Side-chain swaps in a minibinder against an Actinomycetes DUF3168 domain-containing protein

Target sequence: MAATPRANSELVAVAWLQGAAGMEAGQVATTLPSDQAAWEANGFVQVPMIVGGTPQLHYALREPVVQVDAWAVNRNSGKPPWGKAASLMELIVAATYDTARMQRTLILPSGYPQARVMTAHFITEPRRIPADDASCARYSADLALHWITL

Starting binder, 65 residues: HHFRNVRILKRRRILTPNGNLLRTTLYVDEDGHIWELIYTRNPDGEESAYLADIATGEPEEVPVR

Here is the predicted structure of the unmutated complex.
Amino acid sequence: MAATPRANSELVAVAWLQGAAGMEAGQVATTLPSDQAAWEANGFVQVPMIVGGTPQLHYALREPVVQVDAWAVNRNSGKPPWGKAASLMELIVAATYDTARMQRTLILPSGYPQARVMTAHFITEPRRIPADDASCARYSADLALHWITL
Amino acid sequence: HHFRNVRILKRRRILTPNGNLLRTTLYVDEDGHIWELIYTRNPDGEESAYLADIATGEPEEVPVR
């Protein structure tokens, strides 16, 4: 197979979020690592699914809405670190106002064609999502993307 | 590349809450090929435009007019 189809919108969102100011290497993915030690220091940003969008499947411009979760954990406490999760989410919100970093060429895994996000913005306010683990905090919000394959 | 005798099929304008303007124009040329022109302007006034043949989905950056 000589050609690879375009990446899915979750992977594009992960790549865009990973390049946000203040994001550490490996801090963004579609799956939350099961080993909490891996993200206890800095938290984790997860893009678990597409939750909506305008059906533009026959156009070059894609307009999905993805769920974005900001996770934090304090394994030494039965009290969720909501402040840390909220701060991580606010870092992501700030990225949607960072015009210098908005449009960049995104390198995607598995040889997928490169992508470019034209703009991204949240369409919901971040909200707490209680977790089964009393040591974990999660804030969630829905991010709209407008992106193209290069 | 120059397009003559084009027919506009659809235009969309989106002003996002964070101040980005996005405009798209979908049009058909004389040969029946369908194109999407994608224009953006950020809050700082920086503009860009991309033209894609929707059959291939491979946009080229084009001059802003």

The binder's strands lay against a site formed by the target's loop around Tyr59 and Leu61, its strands bearing Arg116 to His121 and His146 to Thr149, and its helix around Thr99. All structures and binding effects here were computed, and none was tested by experiment. Each trial was made on, and compared with, the working design, the best variant up to that point.

Trial 1 was p.Ile38Met, in the binder's third strand, where isoleucine grazed target Leu61, Met118 and Ile148. The ranking hardly moved, and the swap was dropped. Methionine rested against target Ala60, Leu61 and Ile148, but binder Ser48 lost its hydrogen bond to target Gln103, perhaps offsetting the closer fit.

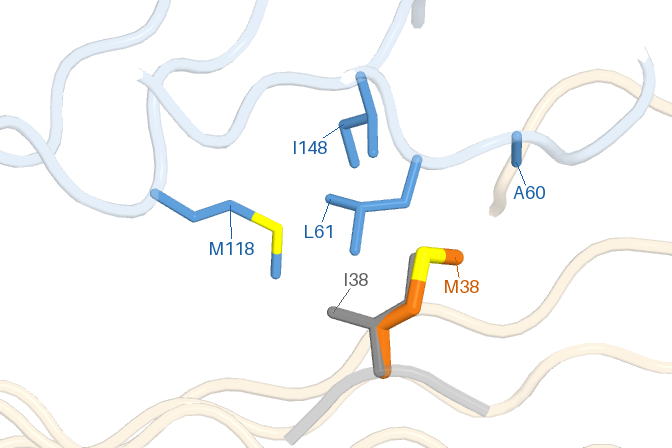
The p.Ile38Met swap (old side chain gray, new orange) with target Ala60, Leu61, Met118 and Ile148 (blue). In every panel, a dashed line is a polar contact in that particular model; a bond that most other predictions lack is treated as absent in the text.

Trial 2, p.Ser48Ala + p.Tyr50Lys, altered the fourth strand. The serine hydrogen-bonded to target Gln103, while the tyrosine bonded to target Arg116 and covered Arg116, Met118 and Ile148. The calculation strongly disfavored the pair. No reliable binding mode emerged, possibly because lysine replaced a packing ring with a positive charge beside an arginine, though neither swap was tested alone.

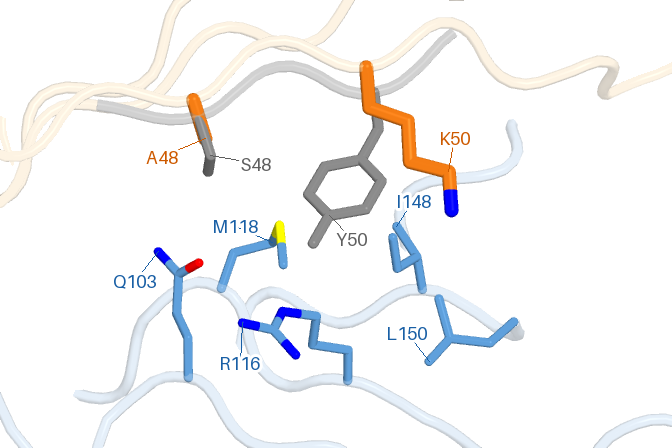
The p.Ser48Ala + p.Tyr50Lys variant, overlaid on the earlier pose, near target Gln103, Arg116, Met118 and Ile148.

Trial 3 made p.Lys10Gln + p.Arg12Tyr in the first strand, where the lysine brushed target Tyr59 and the arginine formed a salt bridge with target Glu63. This variant ranked far lower and could not be placed with confidence. Loss of the charge pair was a plausible cause.

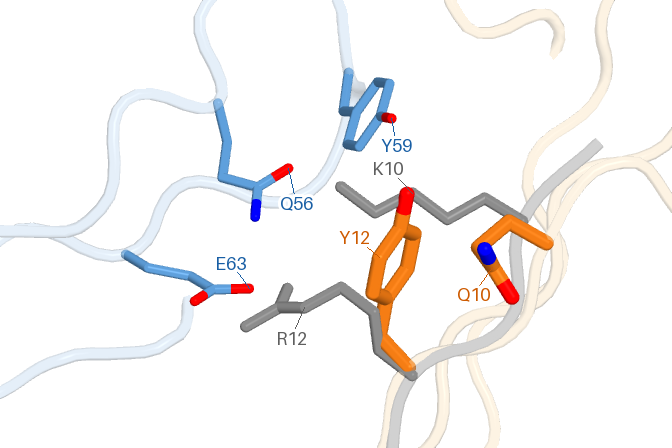
The p.Lys10Gln + p.Arg12Tyr variant, superposed on the earlier pose, with target Gln56, Tyr59 and Glu63.

Trial 4, p.Leu22Trp, replaced a second-strand leucine that sat against target Leu61 and His146. It was predicted to diminish binding sharply, and the modeled complex became uncertain. The indole was probably too large for the space leucine occupied.

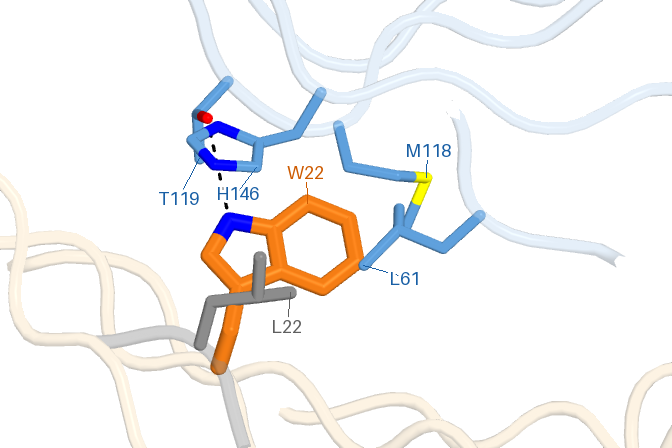
The p.Leu22Trp swap among target Leu61, Met118, Thr119 and His146.

Trial 5 was p.Glu58Ile + p.Pro59Ala, in the fifth strand. The glutamate had no lasting target contact, and the proline lay against target Ile148 and Thr149. The variant was predicted to bind much more tightly and became the working design. Isoleucine packed against target Thr149 and Leu150, while alanine kept the Ile148 contact and formed a backbone-to-backbone hydrogen bond with Thr149. Proline lacks an amide hydrogen, so its removal likely let the two strands pair, and the new nonpolar contact may also have helped.

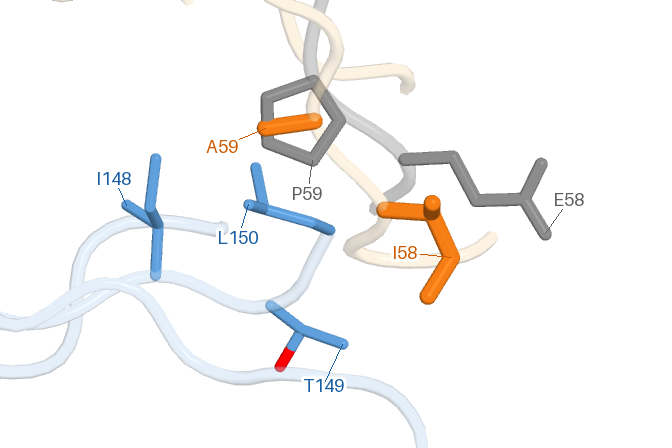
The p.Glu58Ile + p.Pro59Ala swaps beside target Ile148, Thr149 and Leu150.

Trial 6 combined p.Ile38Lys + p.Asp44Val. The isoleucine now sat against target Leu61 and Met118, and the loop aspartate hydrogen-bonded to target Thr99. The result ranked far lower. Valine only skimmed Thr99, and lysine lay among target Ala60, Leu61, Met118 and Ile148. Burying a charge in that nonpolar patch may have outweighed the polar contacts gained elsewhere.

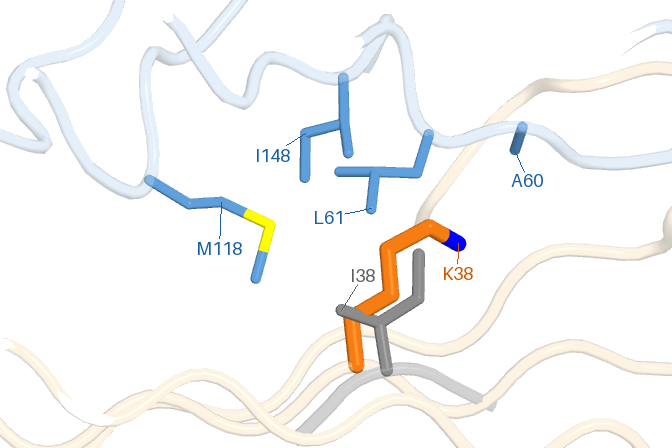
The p.Ile38Lys swap amid target Ala60, Leu61, Met118 and Ile148.

Trial 7, p.Ile34Glu, changed a third-strand residue with no persistent target contact. The calculation favored it, and it joined the working design. Glutamate made no steady contact either, so the interface offered no direct explanation.

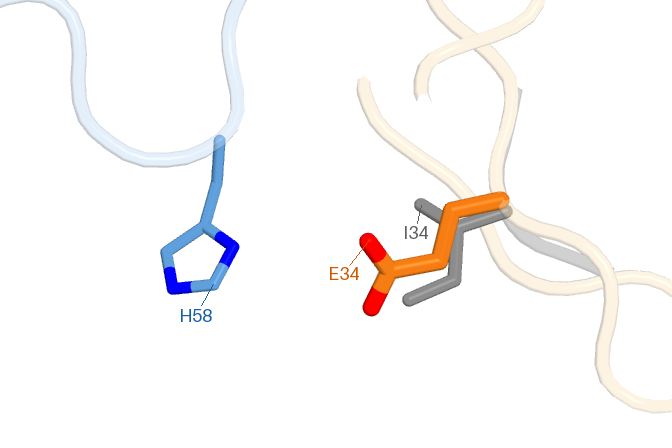
The p.Ile34Glu swap with target His58.

Trial 8 was p.Asn20Phe + p.Glu36Gln. The second-strand asparagine bonded to target Gln103 and touched Thr119, and the third-strand glutamate lay on target Tyr59 and bonded to the backbone of Ala60 and Leu61. Predicted binding was essentially unchanged, and neither swap was kept. Glutamine preserved the glutamate's contacts, suggesting that hydrogen bonding mattered more there than charge. Phenylalanine met target Met102 and Thr119 but gave up the Gln103 bond.

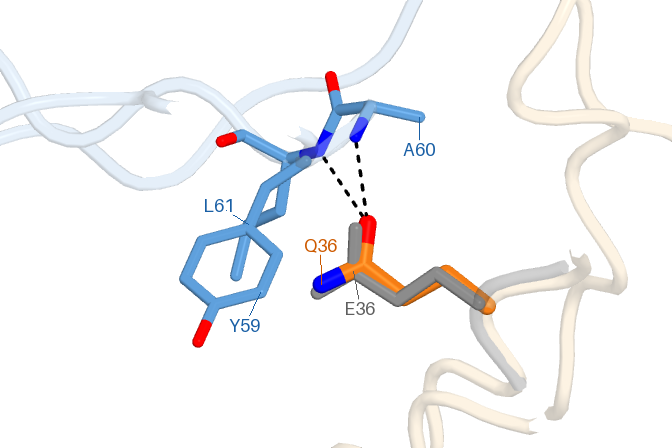
The p.Glu36Gln swap by target Tyr59, Ala60 and Leu61.

Trial 9 made p.Tyr50Phe + p.Ala52Gly in the fourth strand. The tyrosine bonded to target Arg116 and covered Arg116, Met118, Ile148 and Leu150, while the alanine just reached target Ala60. The pair ranked about level and was set aside. Phenylalanine retained the packing and glycine stayed near Ala60, so the ring seemed more important than its hydroxyl.

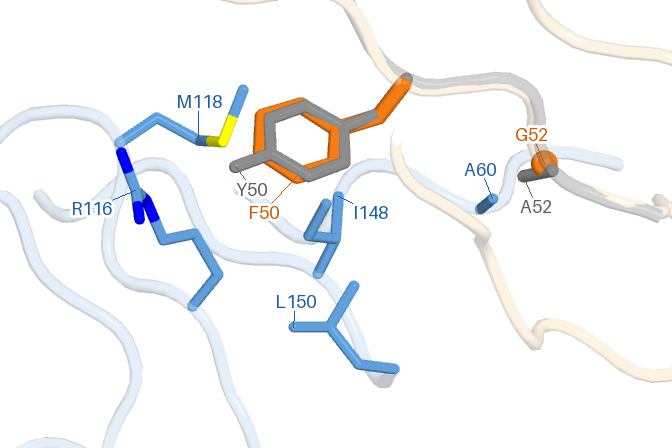
The p.Tyr50Phe + p.Ala52Gly swaps with target Ala60, Arg116, Met118, Ile148 and Leu150.

Trial 10, p.Ala52Trp + p.Gly57Gln, replaced two lightly engaged residues, the alanine near target Ala60 and the fifth-strand glycine near target Arg6, Ala60 and Thr149. This variant was predicted to bind more weakly. Tryptophan reached target Arg6, Tyr59 and Ala60, and glutamine only grazed Arg6. The added bulk may have displaced neighbors, since binder Glu36 lost its bond to target Leu61 and binder Ile58 left target Thr149.

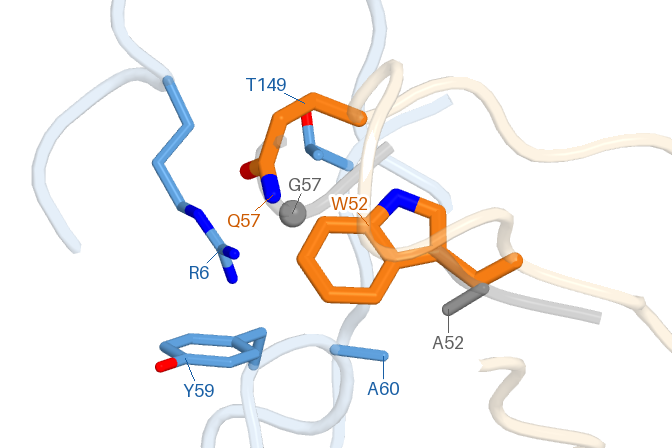
The p.Ala52Trp + p.Gly57Gln swaps near target Arg6, Tyr59, Ala60 and Thr149.

Trial 11 was p.Asn42Arg + p.Pro63Glu. The third-strand asparagine touched target Thr99 and bonded to Gln103, whereas the proline, in the binder's tail, had no regular target partner. No real change in rank followed, and the working design stood. Arginine lay along target Thr99, Ala100 and Gln103 without the hydrogen bond, perhaps an even trade, and glutamate stayed unengaged.

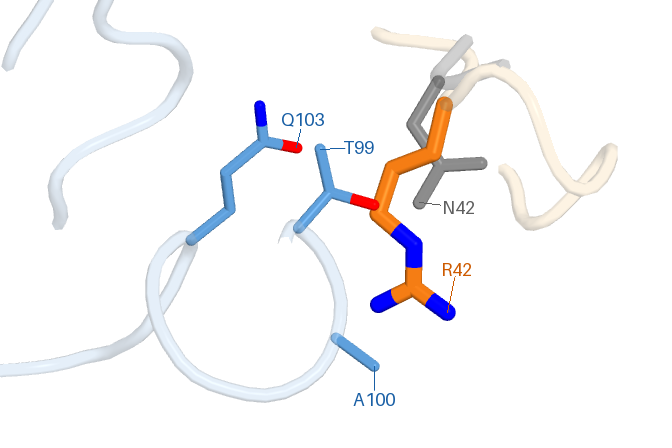
The p.Asn42Arg swap beside target Thr99, Ala100 and Gln103.

Trial 12 paired p.Glu36Arg + p.Gly57Pro. The glutamate held target Tyr59 and the backbone of Ala60 and Leu61, and the glycine skirted target Arg6, Ala60 and Thr149. The variant was heavily disfavored, with no dependable pose. Arginine's side chain cannot accept hydrogen bonds from backbone amides, and proline may have distorted the fifth strand, so either could have been responsible.

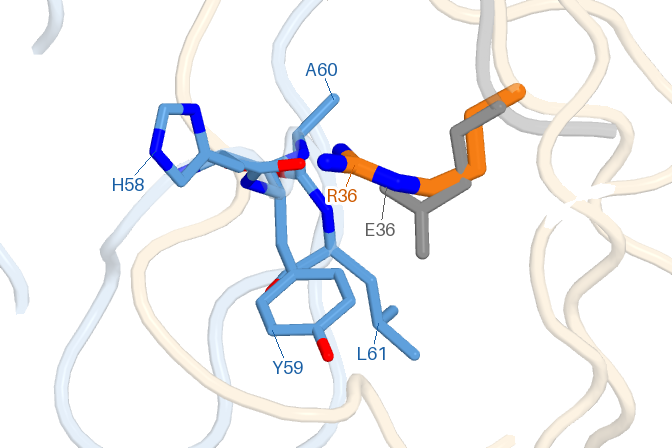
The p.Glu36Arg swap, overlaid on the earlier pose, with target His58, Tyr59, Ala60 and Leu61.

Trial 13, p.Ala59Arg, replaced the alanine whose backbone paired with target Thr149. It ranked far lower. Arginine still bonded to the Thr149 backbone, but the main-chain pairing was gone, as was the bond from binder Asn42 to target Gln103. The long side chain probably kept the strands from seating closely.

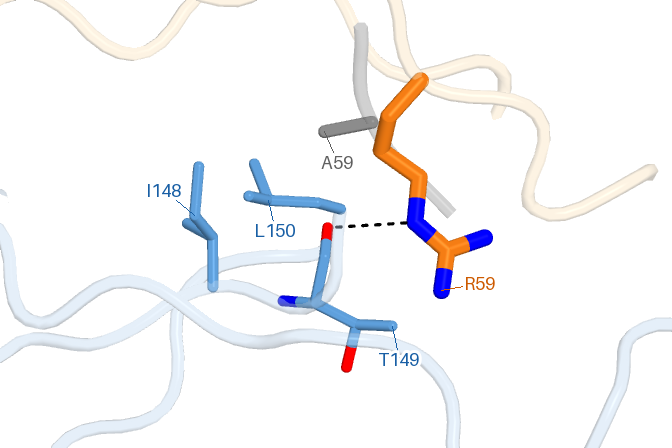
The p.Ala59Arg swap near target Ile148, Thr149 and Leu150.

Trial 14 was p.Thr56Asn + p.Ala59Pro. The loop threonine brushed target Met1 and Thr4, and the alanine made the backbone bond to target Thr149. The swaps were predicted to diminish binding greatly. Asparagine found no stable partner, proline touched target Ile148 without the backbone bond, and binder Ile58 lost target Thr149 and Leu150. This fit the strand-pairing interpretation of trial 5.

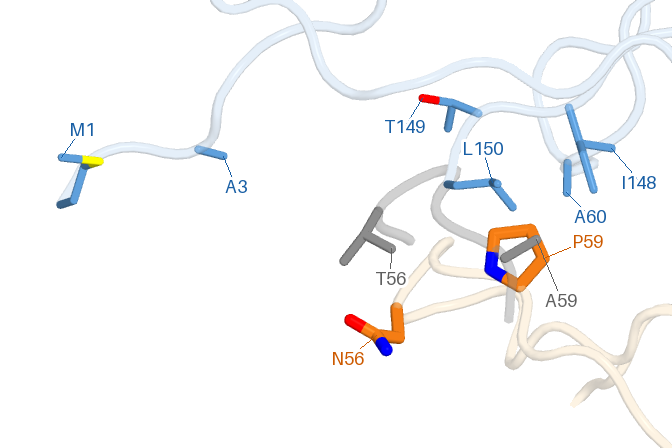
The p.Thr56Asn + p.Ala59Pro swaps with target Met1, Ile148, Thr149 and Leu150.

Trial 15 made p.Asn20Phe + p.Thr40Leu. The asparagine bonded to target Gln103 and touched Thr119, and the third-strand threonine rested on target Met118. The pair was predicted to boost binding and was carried forward. Phenylalanine covered target Thr99, Met102 and Thr119, leucine spanned target Gln103 and Met118, and binder Glu34 gained a hydrogen bond to target His58. Broader nonpolar packing was the likely reason. Because phenylalanine had brought no gain alongside a different swap in trial 8, the leucine or the combination may have mattered, but neither was isolated.

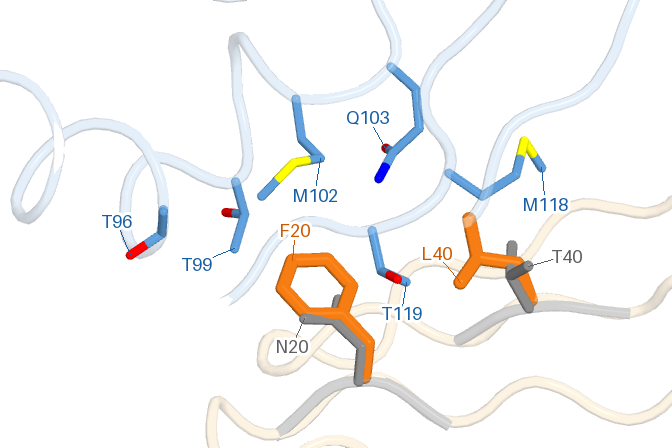
The p.Asn20Phe + p.Thr40Leu swaps among target Thr99, Met102, Gln103, Met118 and Thr119.

Trial 16, p.Leu26Lys, changed a second-strand leucine lying against target His58 and Tyr59. The calculation had no clear preference, so leucine stayed. Lysine kept the Tyr59 contact and bonded to the His58 backbone, apparently compensating for the lost packing.

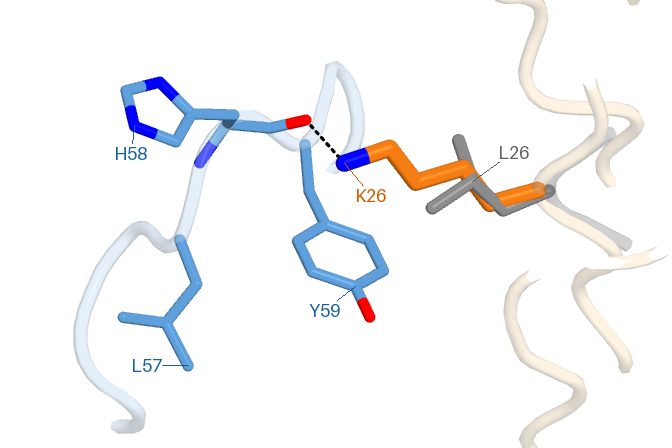
The p.Leu26Lys swap by target Leu57, His58 and Tyr59.

Trial 17 was p.Asn42Gln + p.Arg65Gln. The asparagine bonded to target Gln103, and the terminal arginine had no consistent target contact. The variant ranked about the same and was not adopted. Binder Gln42 kept the bond and added packing and a hydrogen bond to the backbone of target Thr99, while binder Gln65 remained free. Extra polar contacts here may have done little more than replace water.

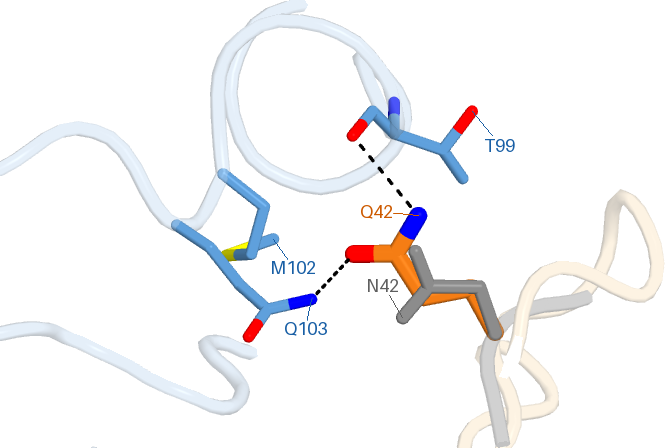
The p.Asn42Gln swap with target Thr99, Met102 and Gln103.

The best design overall came from trial 15, carried p.Asn20Phe + p.Ile34Glu + p.Thr40Leu + p.Glu58Ile + p.Pro59Ala, and ranked far higher than the start, with a confidently modeled interface.

Final binder: HHFRNVRILKRRRILTPNGFLLRTTLYVDEDGHEWELIYLRNPDGEESAYLADIATGIAEEVPVR

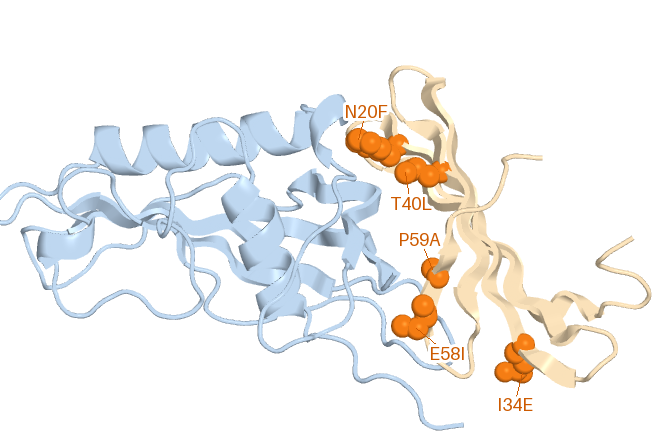
The final complex, with the target pale blue, the binder pale orange and side chains differing from the start as orange spheres.

Against this target, the predictions favored a binder strand that paired with the backbone of target Thr149, with a small alanine at position 59 and nonpolar Ile58 beside it. They also favored binder Phe20 and Leu40 together over the target surface around Met102 and Met118, and glutamate at 34, for less clear reasons. The retained framework included an aromatic ring at binder position 50, a hydrogen-bond acceptor at 36 facing the backbone of target Ala60 and Leu61, a leucine-sized residue at 22, and binder Arg12 opposite target Glu63. Binder positions 26 and 42 tolerated the polar replacements tried.

The clearest things to avoid in the binder were tryptophan at 22 and arginine at 59, each disfavored alone. Paired swaps also argued, less directly, against proline at 57 or 59, positive charge at 36, 38 or 50, loss of Arg12, and bulk at 52.